# Designing a minibinder for a bacterial UDP-GlcNAc 2-epimerase

Covering a charged surface means stripping water from groups that then need new partners. This site on the non-hydrolyzing UDP-N-acetylglucosamine 2-epimerase from Synergistota mixes arginines and lysines with acidic and hydrophobic residues, so a side chain that suits one neighbour may repel the next.

Target sequence: MKRTIICVIGTRPEAIKMAPVILALKENPAFRTFVLATGQHTDMLDQALSFFDIKADVNLHIMKDRQTLDHITSRVLVGTGEIYDKEKPDLVLVHGDTTTTLGASMSAFYRKIPVGHVEAGLRSGNLDQPFPEEANRILTDRLTTLFFAPTNNAKDNLLSEKVAETQIFVTGNTVIDALAWTVNEKRGNSPERMYSIPSQAPLILMTAHRRESWGKPLENICEAVQVLLEKLPDVYFLIPLHKNPTVREVIKKFLGNMDRVIFTEPLDYPDFVQAMKRSYLILSDSGGVQEEASYLKKPVLIMRNISERPEAIDHGTGILVGTDKERIVKETLRLFSNGTEYDNLIKRSESPFGDGTAAKKIECYVSNFFNQTSAF

Starting minibinder, 63 residues: MLDMTDEEIKLYIMQNGLDASLDMEDAFEEFFEENFGDIEYTDEEYVDFDDRVYEAVKELYQR

Computed backbone of the complex, before any changes:
């Protein structure tokens, strides 16, 4: 008889990160994999799922206009409980730290259904930041049977809270699996304006959008680009422009008449992946791109003073450069002039955020869990 | 979405959450694009709404 696993999803980020897990579970004929969505009207959620060829089995449509957190929590709790009563799952998988995550876990706990928590063990140490997500993920972990931690740091947080080590599995982050799937399925298109770039020309992909960098820091970044275009005559820049005209106007003022600078509108995820794959290196003020760049084996020059992802710098392809014109120029030129240093940076061992196998590992651990419990 | 009060914006953020796997500013930008990025505005309306969402995030997450 098949084991029933309900995968609960409330938001678009959860859909993206859970999609590889859902696909891996659906490949196992021992499992009946049921996708339960809790979102509101959910065009973006349904779009994210359909990108991965997944359709939710049920959508509760819990999110309504003008709700409180109390209303959302109670509706998730009751709505998921009704589905659990009908479908009788052997395991419920939840992701991350939303109100859906907590409510679905509580509902499962009340029915003595085991909970698996994907992306378990993240902690800020402050219940108010992020709010309410810190409380949600702490409480969810208290109700969890199987902990799928993305990193060793997340595992260490769980151990410090006295979770048994045998319940904790370090899998990597499933966002890397979603990236690998996107690459392998050849999803996404080269941005139309990239066609004007010679196929052999080195490309720098640049994103600059942080509010703390608006003003002089952004001008310094643009001036660094001007210097790099002078010193690297074959290089092109691809710059997806921020939608906010304040940022757009500064970038266009400094760079708008330069032949080897190509602007696009903001890229959706699959097209952004294609741009990263084409690039020689990435110049970005985004913290999140560091994970993808490390997996794709692309250097990322991080235009921040501090990184919340030290693993990208210590073990990945990340280099902190801040917003200082001279440092940006120096570090970029170093990677163009020193092929050994470039190669060493990208050939470091495994990506620190995962190798694209987190979903398969989760499927295997779930299978092992059922085999162990059935040994009565 | 242009007719939301500042209090309604705060409730919307709390209902939908920010991606806690990102740092705060990256989480705000992803949240904004996912929830409001497809809404058509004049430049002035966009800047005003973008600023109001950002201030709401700061009030909810930066004390």
């Amino acid at each position: 008889m098949k084991r029933t696993i309900i995968c609960v999803i409330g938001t678009r980020p959860e859909a993206i990160k859970m999609a590889p897990v859902i696909l891996a579970l659906k490949e196992n004929p021992a499992f009946r994999t049921f996708v339960l969505a809790t979102g509101q009207h959910t065009d973006m959620l349904d779009q994210a799922l359909s990108f991965f060829d997944i359709k939710a089995d049920v959508n509760l449509h819990i999110m309504k206009d003008r709700q409180t957190l109390d209303h959302i929590t109670s509706r998730v709790l009751v709505g998921t409980g009704e589905i659990y009563d009908k479908e009788k799952p052997d395991l419920v998988l939840v992701h991350g730290d939303t109100t859906t995550t907590l409510g679905a876990s509580m509902s499962a706990f009340y029915r003595k259904i085991p909970v698996g928590h994907v992306e378990a063990g993240l902690r800020s140490g402050n219940l108010d930041q992020p709010f309410p997500e810190e409380a949600n993920r702490i409480l969810t972990d208290r109700l969890t049977t199987l902990f799928f931690a993305p990193t060793n740091n997340a595992k260490d947080n769980l151990l410090s809270e006295k979770v048994a080590e045998t319940q904790i599995f370090v899998t990597g982050n499933t966002v890397i699996d979603a990236l690998a799937w996107t690459v392998n399925e050849k999803r996404g298109n080269s941005p139309e304006r990239m066609y004007s770039i010679p196929s052999q020309a080195p490309l720098i992909l640049m994103t600059a959008h942080r509010r703390e960098s608006w003003g002089k820091p952004l001008e310094n970044i643009c001036e660094a680009v001007q210097v790099l275009l002078e010193k690297l005559p074959d290089v092109y820049f691809l710059i997806p422009l921020h939608k906010n005209p304040t940022v757009r106007e500064v970038i266009k003022k400094f760079l708008g008449n330069m032949d080897r600078v190509i602007f696009t509108e903001p890229l959706d995820y699959p097209d952004f992946v294609q741009a990263m794959k084409r690039s020689y290196l990435i110049l970005s003020d985004s913290g999140g791109v560091q994970e993808e760049a490390s997996y794709l084996k692309k250097p990322v020059l991080i235009m921040r003073n501090i990184s919340e992802r030290p693993e990208a710098i210590d073990h990945g392809t990340g280099i902190l450069v801040g917003t200082d014109k001279e440092r940006i120029v120096k570090e970029t030129l170093r990677l163009f002039s020193n092929g050994t240093e470039y190669d060493n940076l990208i050939k470091r061992s495994e990506s620190p955020f995962g190798d694209g196998t987190a979903a398969k590992k989760i499927e295997c651990y779930v299978s092992n869990f059922f085999n162990q419990t059935s040994a009565f | 979405m242009l007719d939301m009060t500042d209090e309604e914006i705060k409730l919307y953020i709390m209902q939908n959450g920010l991606d806690a796997s990102l740092d705060m500013e990256d989480a705000f930008e992803e949240f904004f694009e996912e929830n409001f990025g497809d809404i058509e505005y004049t430049d002035e309306e966009y800047v005003d709404f973008d600023d109001r969402v950002y201030e709401a995030v700061k009030e909810l997450y930066q004390r």

All structures and binding outcomes here are computational predictions, not measurements. Mutated residues always belong to the binder, and the partners they contact belong to the target.

## Design 1

The binder takes glutamate in place of Leu22, glycine in place of Ile39, leucine in place of Phe49 and serine in place of Asp50. Leu22 grazes target Gly288 and Arg309, Asp50 binds Arg211 and Asn244, and the others lack lasting contacts.

Predicted affinity is essentially unchanged, and the starting design stays. Glu22 pairs with Arg309 but sits near acidic Glu308. Ser50 hydrogen-bonds to Arg211 and Asn244, while binder Glu25 takes over the salt bridge, so gains and losses may cancel.

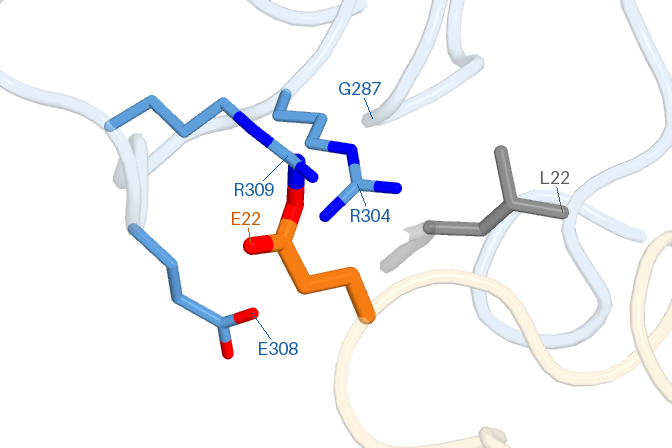
Glutamate (orange) in place of Leu22 (gray, overlaid on the new pose), with target Arg304, Glu308 and Arg309 in blue. Here and below, any dashes link polar atoms that lie close in one sampled model; the description keeps to bonds found in a majority of the models.

## Design 2

Helix 2 gets aspartate in place of Glu29, which rests against target His209 and hydrogen-bonds to it.

The mutation is predicted to be tolerated, without gain, and is not kept. Asp29 loses the packing but retains the hydrogen bond, which may be enough.

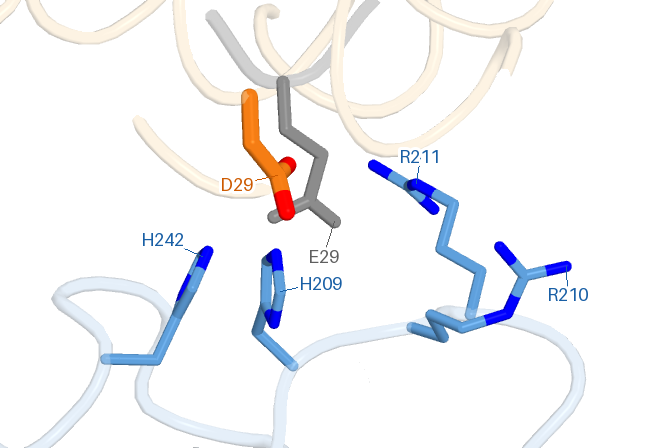
Aspartate in place of Glu29, with target His209 and His242.

## Design 3

This design has phenylalanine in place of Asp19, glutamine in place of Glu25, methionine in place of Asp43 and tryptophan in place of Asp51. Asp43 touches target Pro245, and the others form salt bridges with Lys17, Arg210 and Arg211, respectively.

Predicted affinity falls, and the mutations are dropped. No reliable binding arrangement emerges, plausibly because several basic target residues lose their acidic partners.

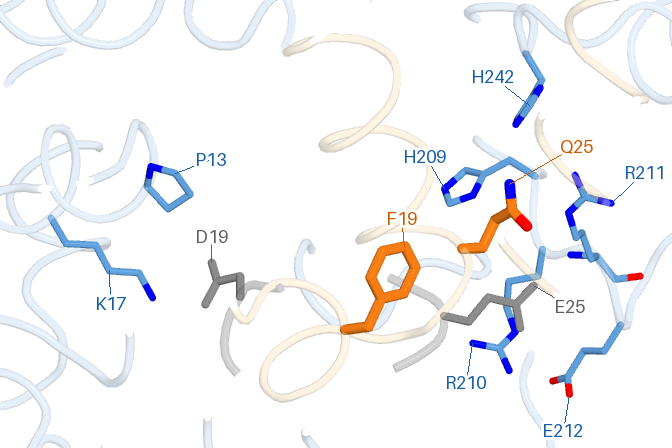
Glutamine in place of Glu25 and phenylalanine in place of Asp19, overlaid on the earlier pose with target Lys17 and Arg210.

## Design 4

Helix 1 receives leucine in place of Lys10, valine in place of Gln15 and aspartate in place of Asn16. Lys10 has no regular partner, Gln15 leans on target Ile72, and Asn16 brushes Thr11.

Predicted affinity rises sharply, making this the best design so far. Val15 nestles against Met63, Thr68 and Ile72, Asp16 hydrogen-bonds to His41, and both backbones bond to Gln40. Leu10 stays off the target. Better hydrophobic packing is a likely contributor, though no mutation is tested alone.

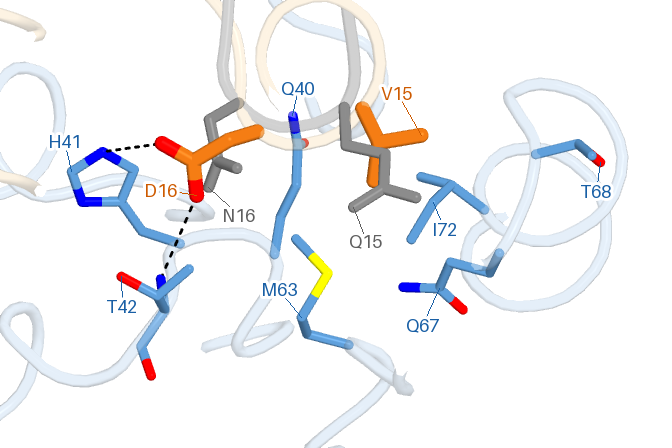
Valine in place of Gln15 and aspartate in place of Asn16, with target Gln40, His41, Met63 and Ile72.

## Design 5

The mutations are phenylalanine in place of Met14, isoleucine in place of Asp16, lysine in place of Leu18 and aspartate in place of Gly37. Met14 lies against target Leu69 and Phe131, and Asp16 engages Gln40 and His41. The Leu18 and Gly37 backbones bond to Glu133 and Lys243, respectively.

The modelled interaction gets much weaker, so design 4 stands. The binder's placement is uncertain, but a rigid ring may fit poorly where flexible methionine sat.

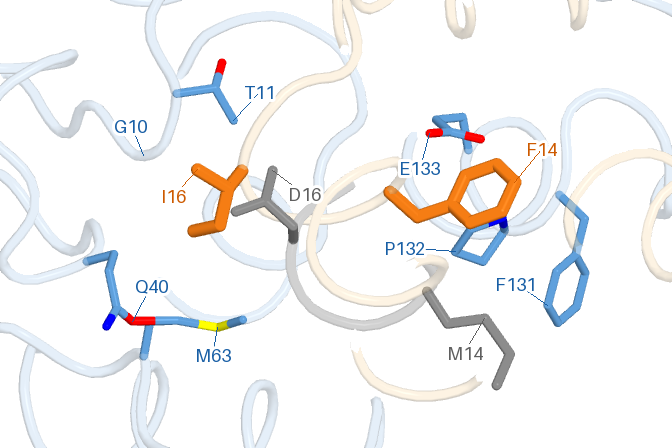
Isoleucine in place of Asp16 and phenylalanine in place of Met14, with target Gln40, Met63 and Phe131.

## Design 6

Here the binder carries serine in place of Asp16, glutamate in place of Asp19, aspartate in place of Glu25 and tyrosine in place of Asp51. Asp16 contacts target Gln40 and His41, Asp19 pairs with Lys17, Glu25 bonds to the backbone of Arg211 and Glu212, and Asp51 pairs with Arg211.

Predicted affinity decreases steeply, and nothing is kept. Without a dependable structure, one guess is that these acids need a particular reach as well as their charge.

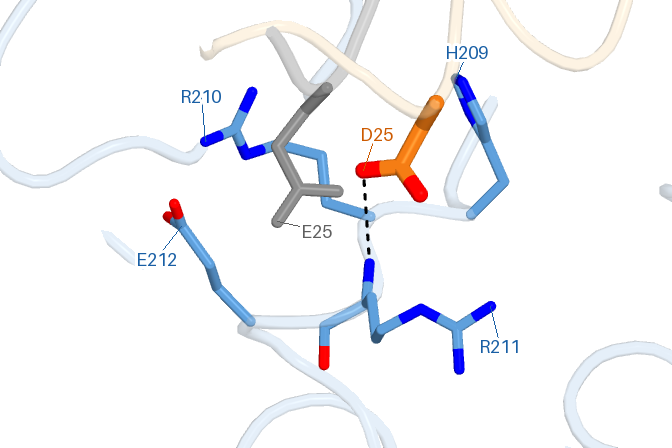
Aspartate in place of Glu25, with target Arg210, Arg211 and Glu212.

## Design 7

This design puts lysine in place of Gly17, histidine in place of Leu18, arginine in place of Glu30 and glutamine in place of Glu34. Gly17 skims target Gln40 and Glu133, Leu18's backbone bonds to Glu133, and Glu30 grazes Pro13. Glu34 pairs with Arg12 and touches Met44.

The set is predicted to be severely damaging and is discarded. The binder cannot be placed reliably. Added positive charge may be unwelcome at this arginine-rich site, and losing glycine may strain the loop.

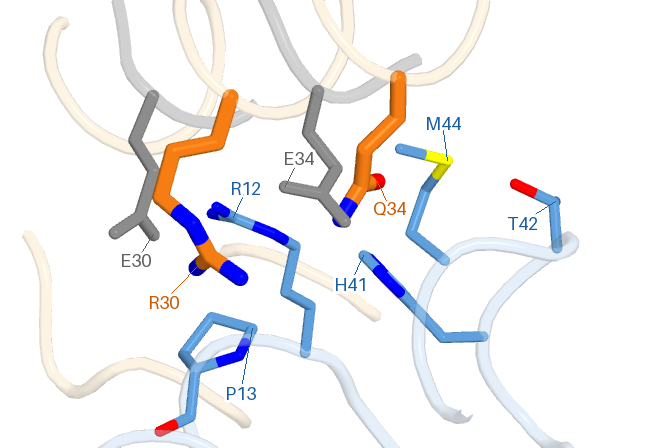
Glutamine in place of Glu34 and arginine in place of Glu30, overlaid on the earlier pose with target Arg12, Pro13 and Met44.

## Design 8

Helix 2 takes histidine in place of Phe28, which only brushes target Arg211.

The mutation is predicted to be advantageous, and this becomes the best design so far. His28 touches Arg211 just as lightly, and binder Tyr61 loses a backbone bond to Gln129. The contacts do not explain the gain.

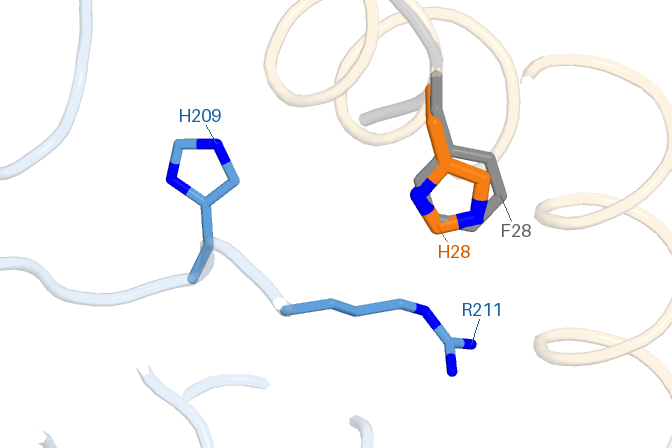
Histidine in place of Phe28, with target His209 and Arg211.

## Design 9

The binder gets arginine in place of Ser21, leucine in place of Asp26 and tryptophan in place of Asn35. Ser21 hydrogen-bonds to target Lys17, and Asn35 grazes Met44. Asp26 forms salt bridges with Arg210 and Arg304 and hydrogen bonds with His209 and Gly287.

Predicted affinity falls a long way, leaving design 8 ahead. No trustworthy complex results. Leucine cannot replace aspartate's polar bonds, and arginine would probably repel target Lys17.

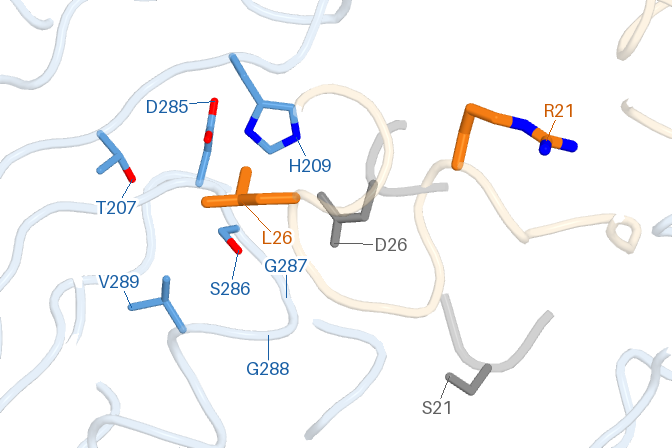
Leucine in place of Asp26 and arginine in place of Ser21, overlaid on the earlier pose with target His209, Ser286 and Gly287.

## Design 10

This design has asparagine in place of Asp16, leucine in place of Met24, lysine in place of Asn35 and phenylalanine in place of Tyr41. Asp16 bonds to target Gln40 and His41, Asn35 scarcely reaches Met44, and the others have no persistent partner.

Predicted affinity increases, and all four mutations are carried forward. Lys35 now lies against Met44, perhaps through its hydrocarbon stem. Asn16 gives up the hydrogen bonds, suggesting they are dispensable. Leu24 and Phe41 remain off the interface, and the credit cannot be apportioned.

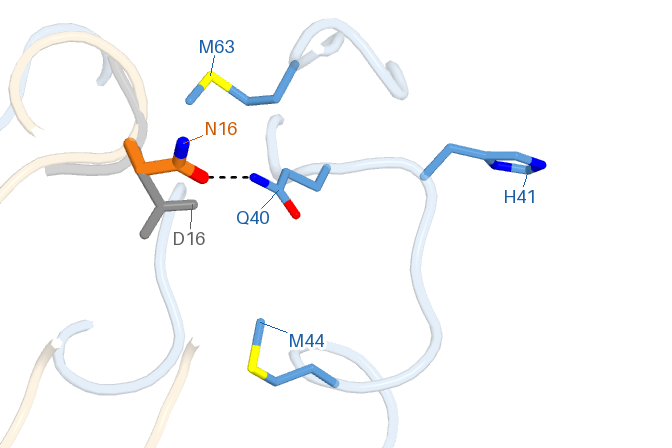
Asparagine in place of Asp16, with target Gln40, His41 and Met63.

## Design 11

The mutations are glutamate in place of Asp23, glutamine in place of Gly37, glutamate in place of Tyr46 and asparagine in place of Gln62. Asp23 pairs with target Arg210 and Arg304, and Gly37's backbone bonds to Lys243. Tyr46 covers Lys243, Asn244 and Pro245, while Gln62 skims Gln129.

The modelled interaction gets weaker, so design 10 stays. Glu23 holds Arg304 but not Arg210, and binder Asp26 loses Arg304. Gln37 meets Met44, Glu46 touches only Lys243, and Asn62 changes little. Disturbed arginine pairing and the missing ring are plausible causes.

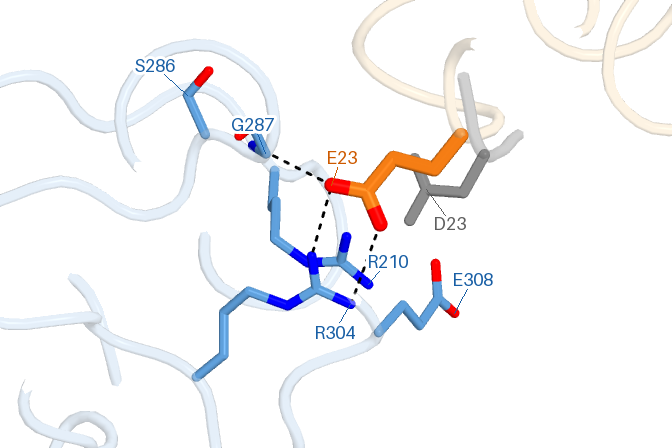
Glutamate in place of Asp23, with target Arg210, Gly287 and Arg304.

## Design 12

The binder receives aspartate in place of Glu29 and, on helix 3, lysine in place of Tyr46, glutamate in place of Asp50 and alanine in place of Asp51. Glu29 contacts target His209 and His242, Tyr46 spans Lys243 to Pro245, and Asp50 and Asp51 pair with Arg211.

Predicted affinity decreases greatly, and the set is dropped. The binder shifts, none of the new residues keeps a stable contact, and binder Asp26 loses its salt bridges. Since Asp29 is tolerated in design 2, the helix 3 mutations are the likelier cause.

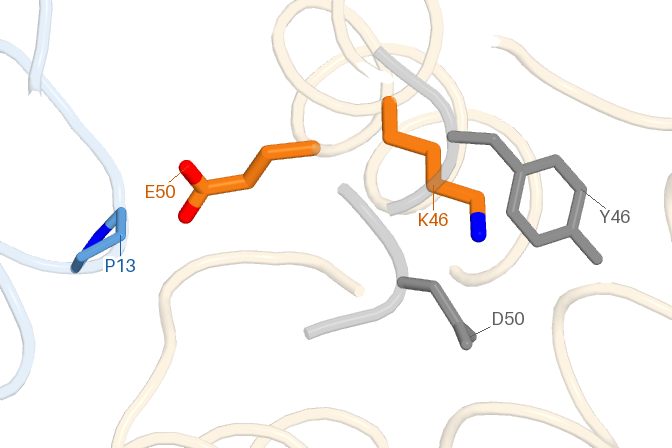
Lysine in place of Tyr46 and glutamate in place of Asp50, with target Pro13 and the old binder overlaid on the new pose.

## Design 13

This design carries valine in place of Asn16, asparagine in place of Glu25, alanine in place of Glu34 and leucine in place of Asp43. Asn16 makes only glancing contacts, and Glu25 lies along target Arg210 to Glu212. Glu34 rests on Arg12, while Asp43 touches Pro245 and pairs with Arg248.

The modelled interaction gets far weaker, and the mutations are not kept. Val16 engages Gln40 and His41, Asn25 retains some of glutamate's contacts, and Leu43 still meets Pro245. However, Ala34 leaves Arg12, and the salt bridges from binder positions 26 and 43 disappear. Removing three acids probably erodes the charge match.

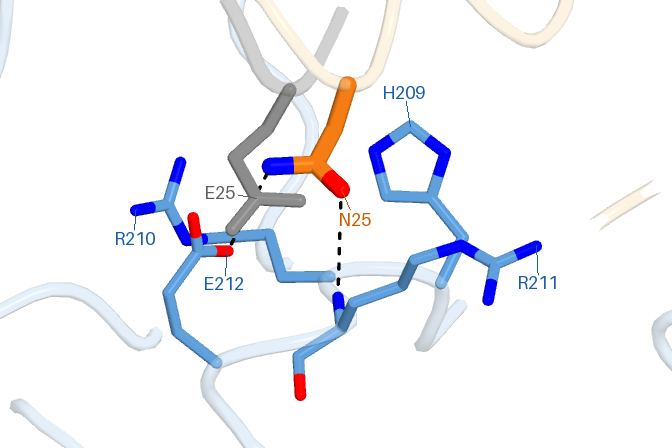
Asparagine in place of Glu25, with target Arg210, Arg211 and Glu212.

## Design 14

The sole mutation is glutamine in place of Gly37, the loop residue whose backbone bonds to target Lys243.

Predicted affinity holds about level, and design 10 remains the best design so far. Gln37 only brushes Met44 and Lys243, and the backbone bond is lost, apparently at little cost. This points to the other mutations as the source of design 11's decline.

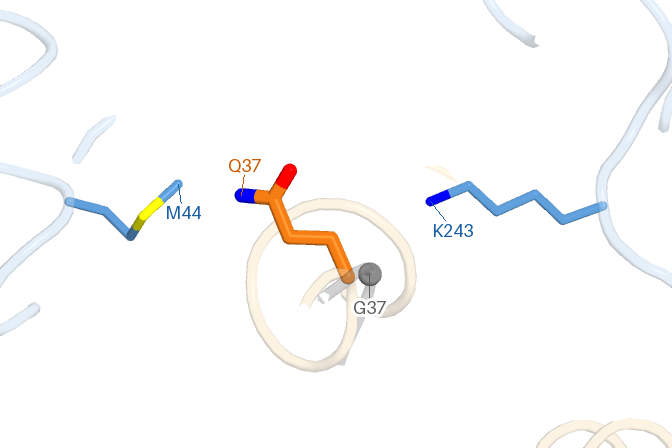
Glutamine in place of Gly37, with target Met44 and Lys243.

## Design 15

Three starting residues return: lysine in place of Leu10, glutamine in place of Val15 and asparagine in place of Lys35. Leu10 has no lasting partner, Val15 sits among target Met63, Gln67, Thr68 and Ile72, and Lys35 rests on Met44.

Predicted affinity falls, and the reversions are discarded. Gln15 keeps Met63 and Ile72 and gains a backbone bond to Gln40, but loses Gln67 and Thr68. Asn35 leaves Met44, and Lys10 finds no partner. Since design 14 loses the Lys35 contact harmlessly, reduced packing at position 15 is a likelier explanation, though position 10 could act through the fold.

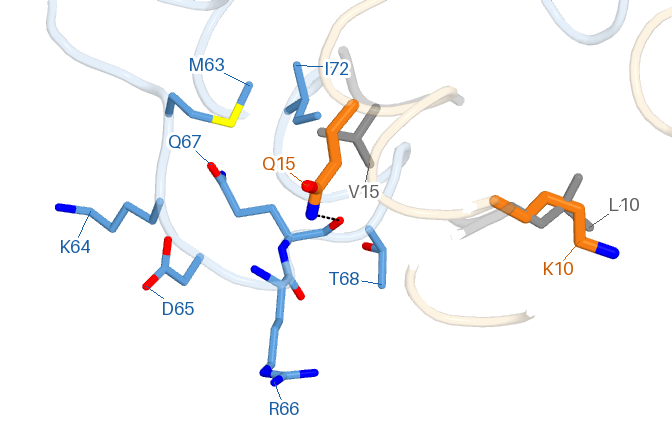
Glutamine in place of Val15 and lysine in place of Leu10, with target Met63, Gln67, Thr68 and Ile72.

## What the target wants from a binder

Design 10 is the overall best, with predicted affinity far above the start. It differs from the starting binder by Leu10, Val15, Leu24, His28, Lys35 and Phe41.

Final sequence: MLDMTDEEILLYIMVNGLDASLDLEDAHEEFFEEKFGDIEFTDEEYVDFDDRVYEAVKELYQR

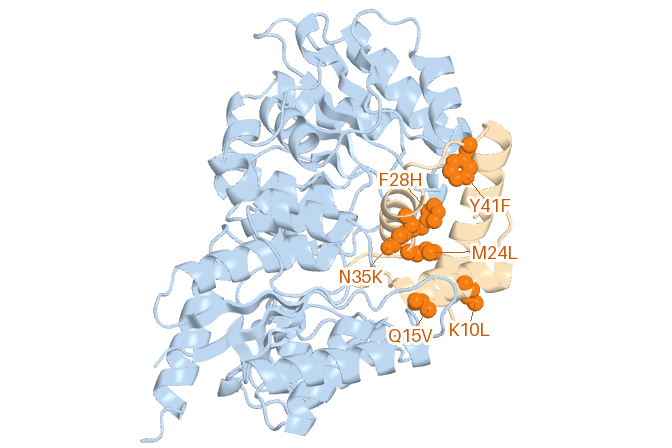
The final complex, with the target pale blue, the binder pale orange and side chains that differ from the start as orange spheres.

The predictions favor an acidic binder face. Binder Asp19 and Ser21 meet target Lys17, Asp23 and Asp26 meet Arg210 and Arg304, Asp43 meets Arg248, and Asp50 and Asp51 meet Arg211. Glutamate at binder position 25 reaches the target backbone at Arg211 and Glu212. Position 29 accepts either acid, and serine at 50 is tolerated in one combination.

Around these charges, the predictions favor close packing: binder Met14 against target Leu69 and Phe131, compact Val15 against Met63 and Ile72, and aromatic Tyr46 over Lys243 to Pro245. They also prefer histidine to phenylalanine at binder position 28, the only gain traced to a single mutation.

They disfavor removing several acids together, adding positive charge in the binder loop at positions 17 to 21, and changing acid length at 19, 23 or 25. These warnings come from combined mutations, so each position's share remains uncertain.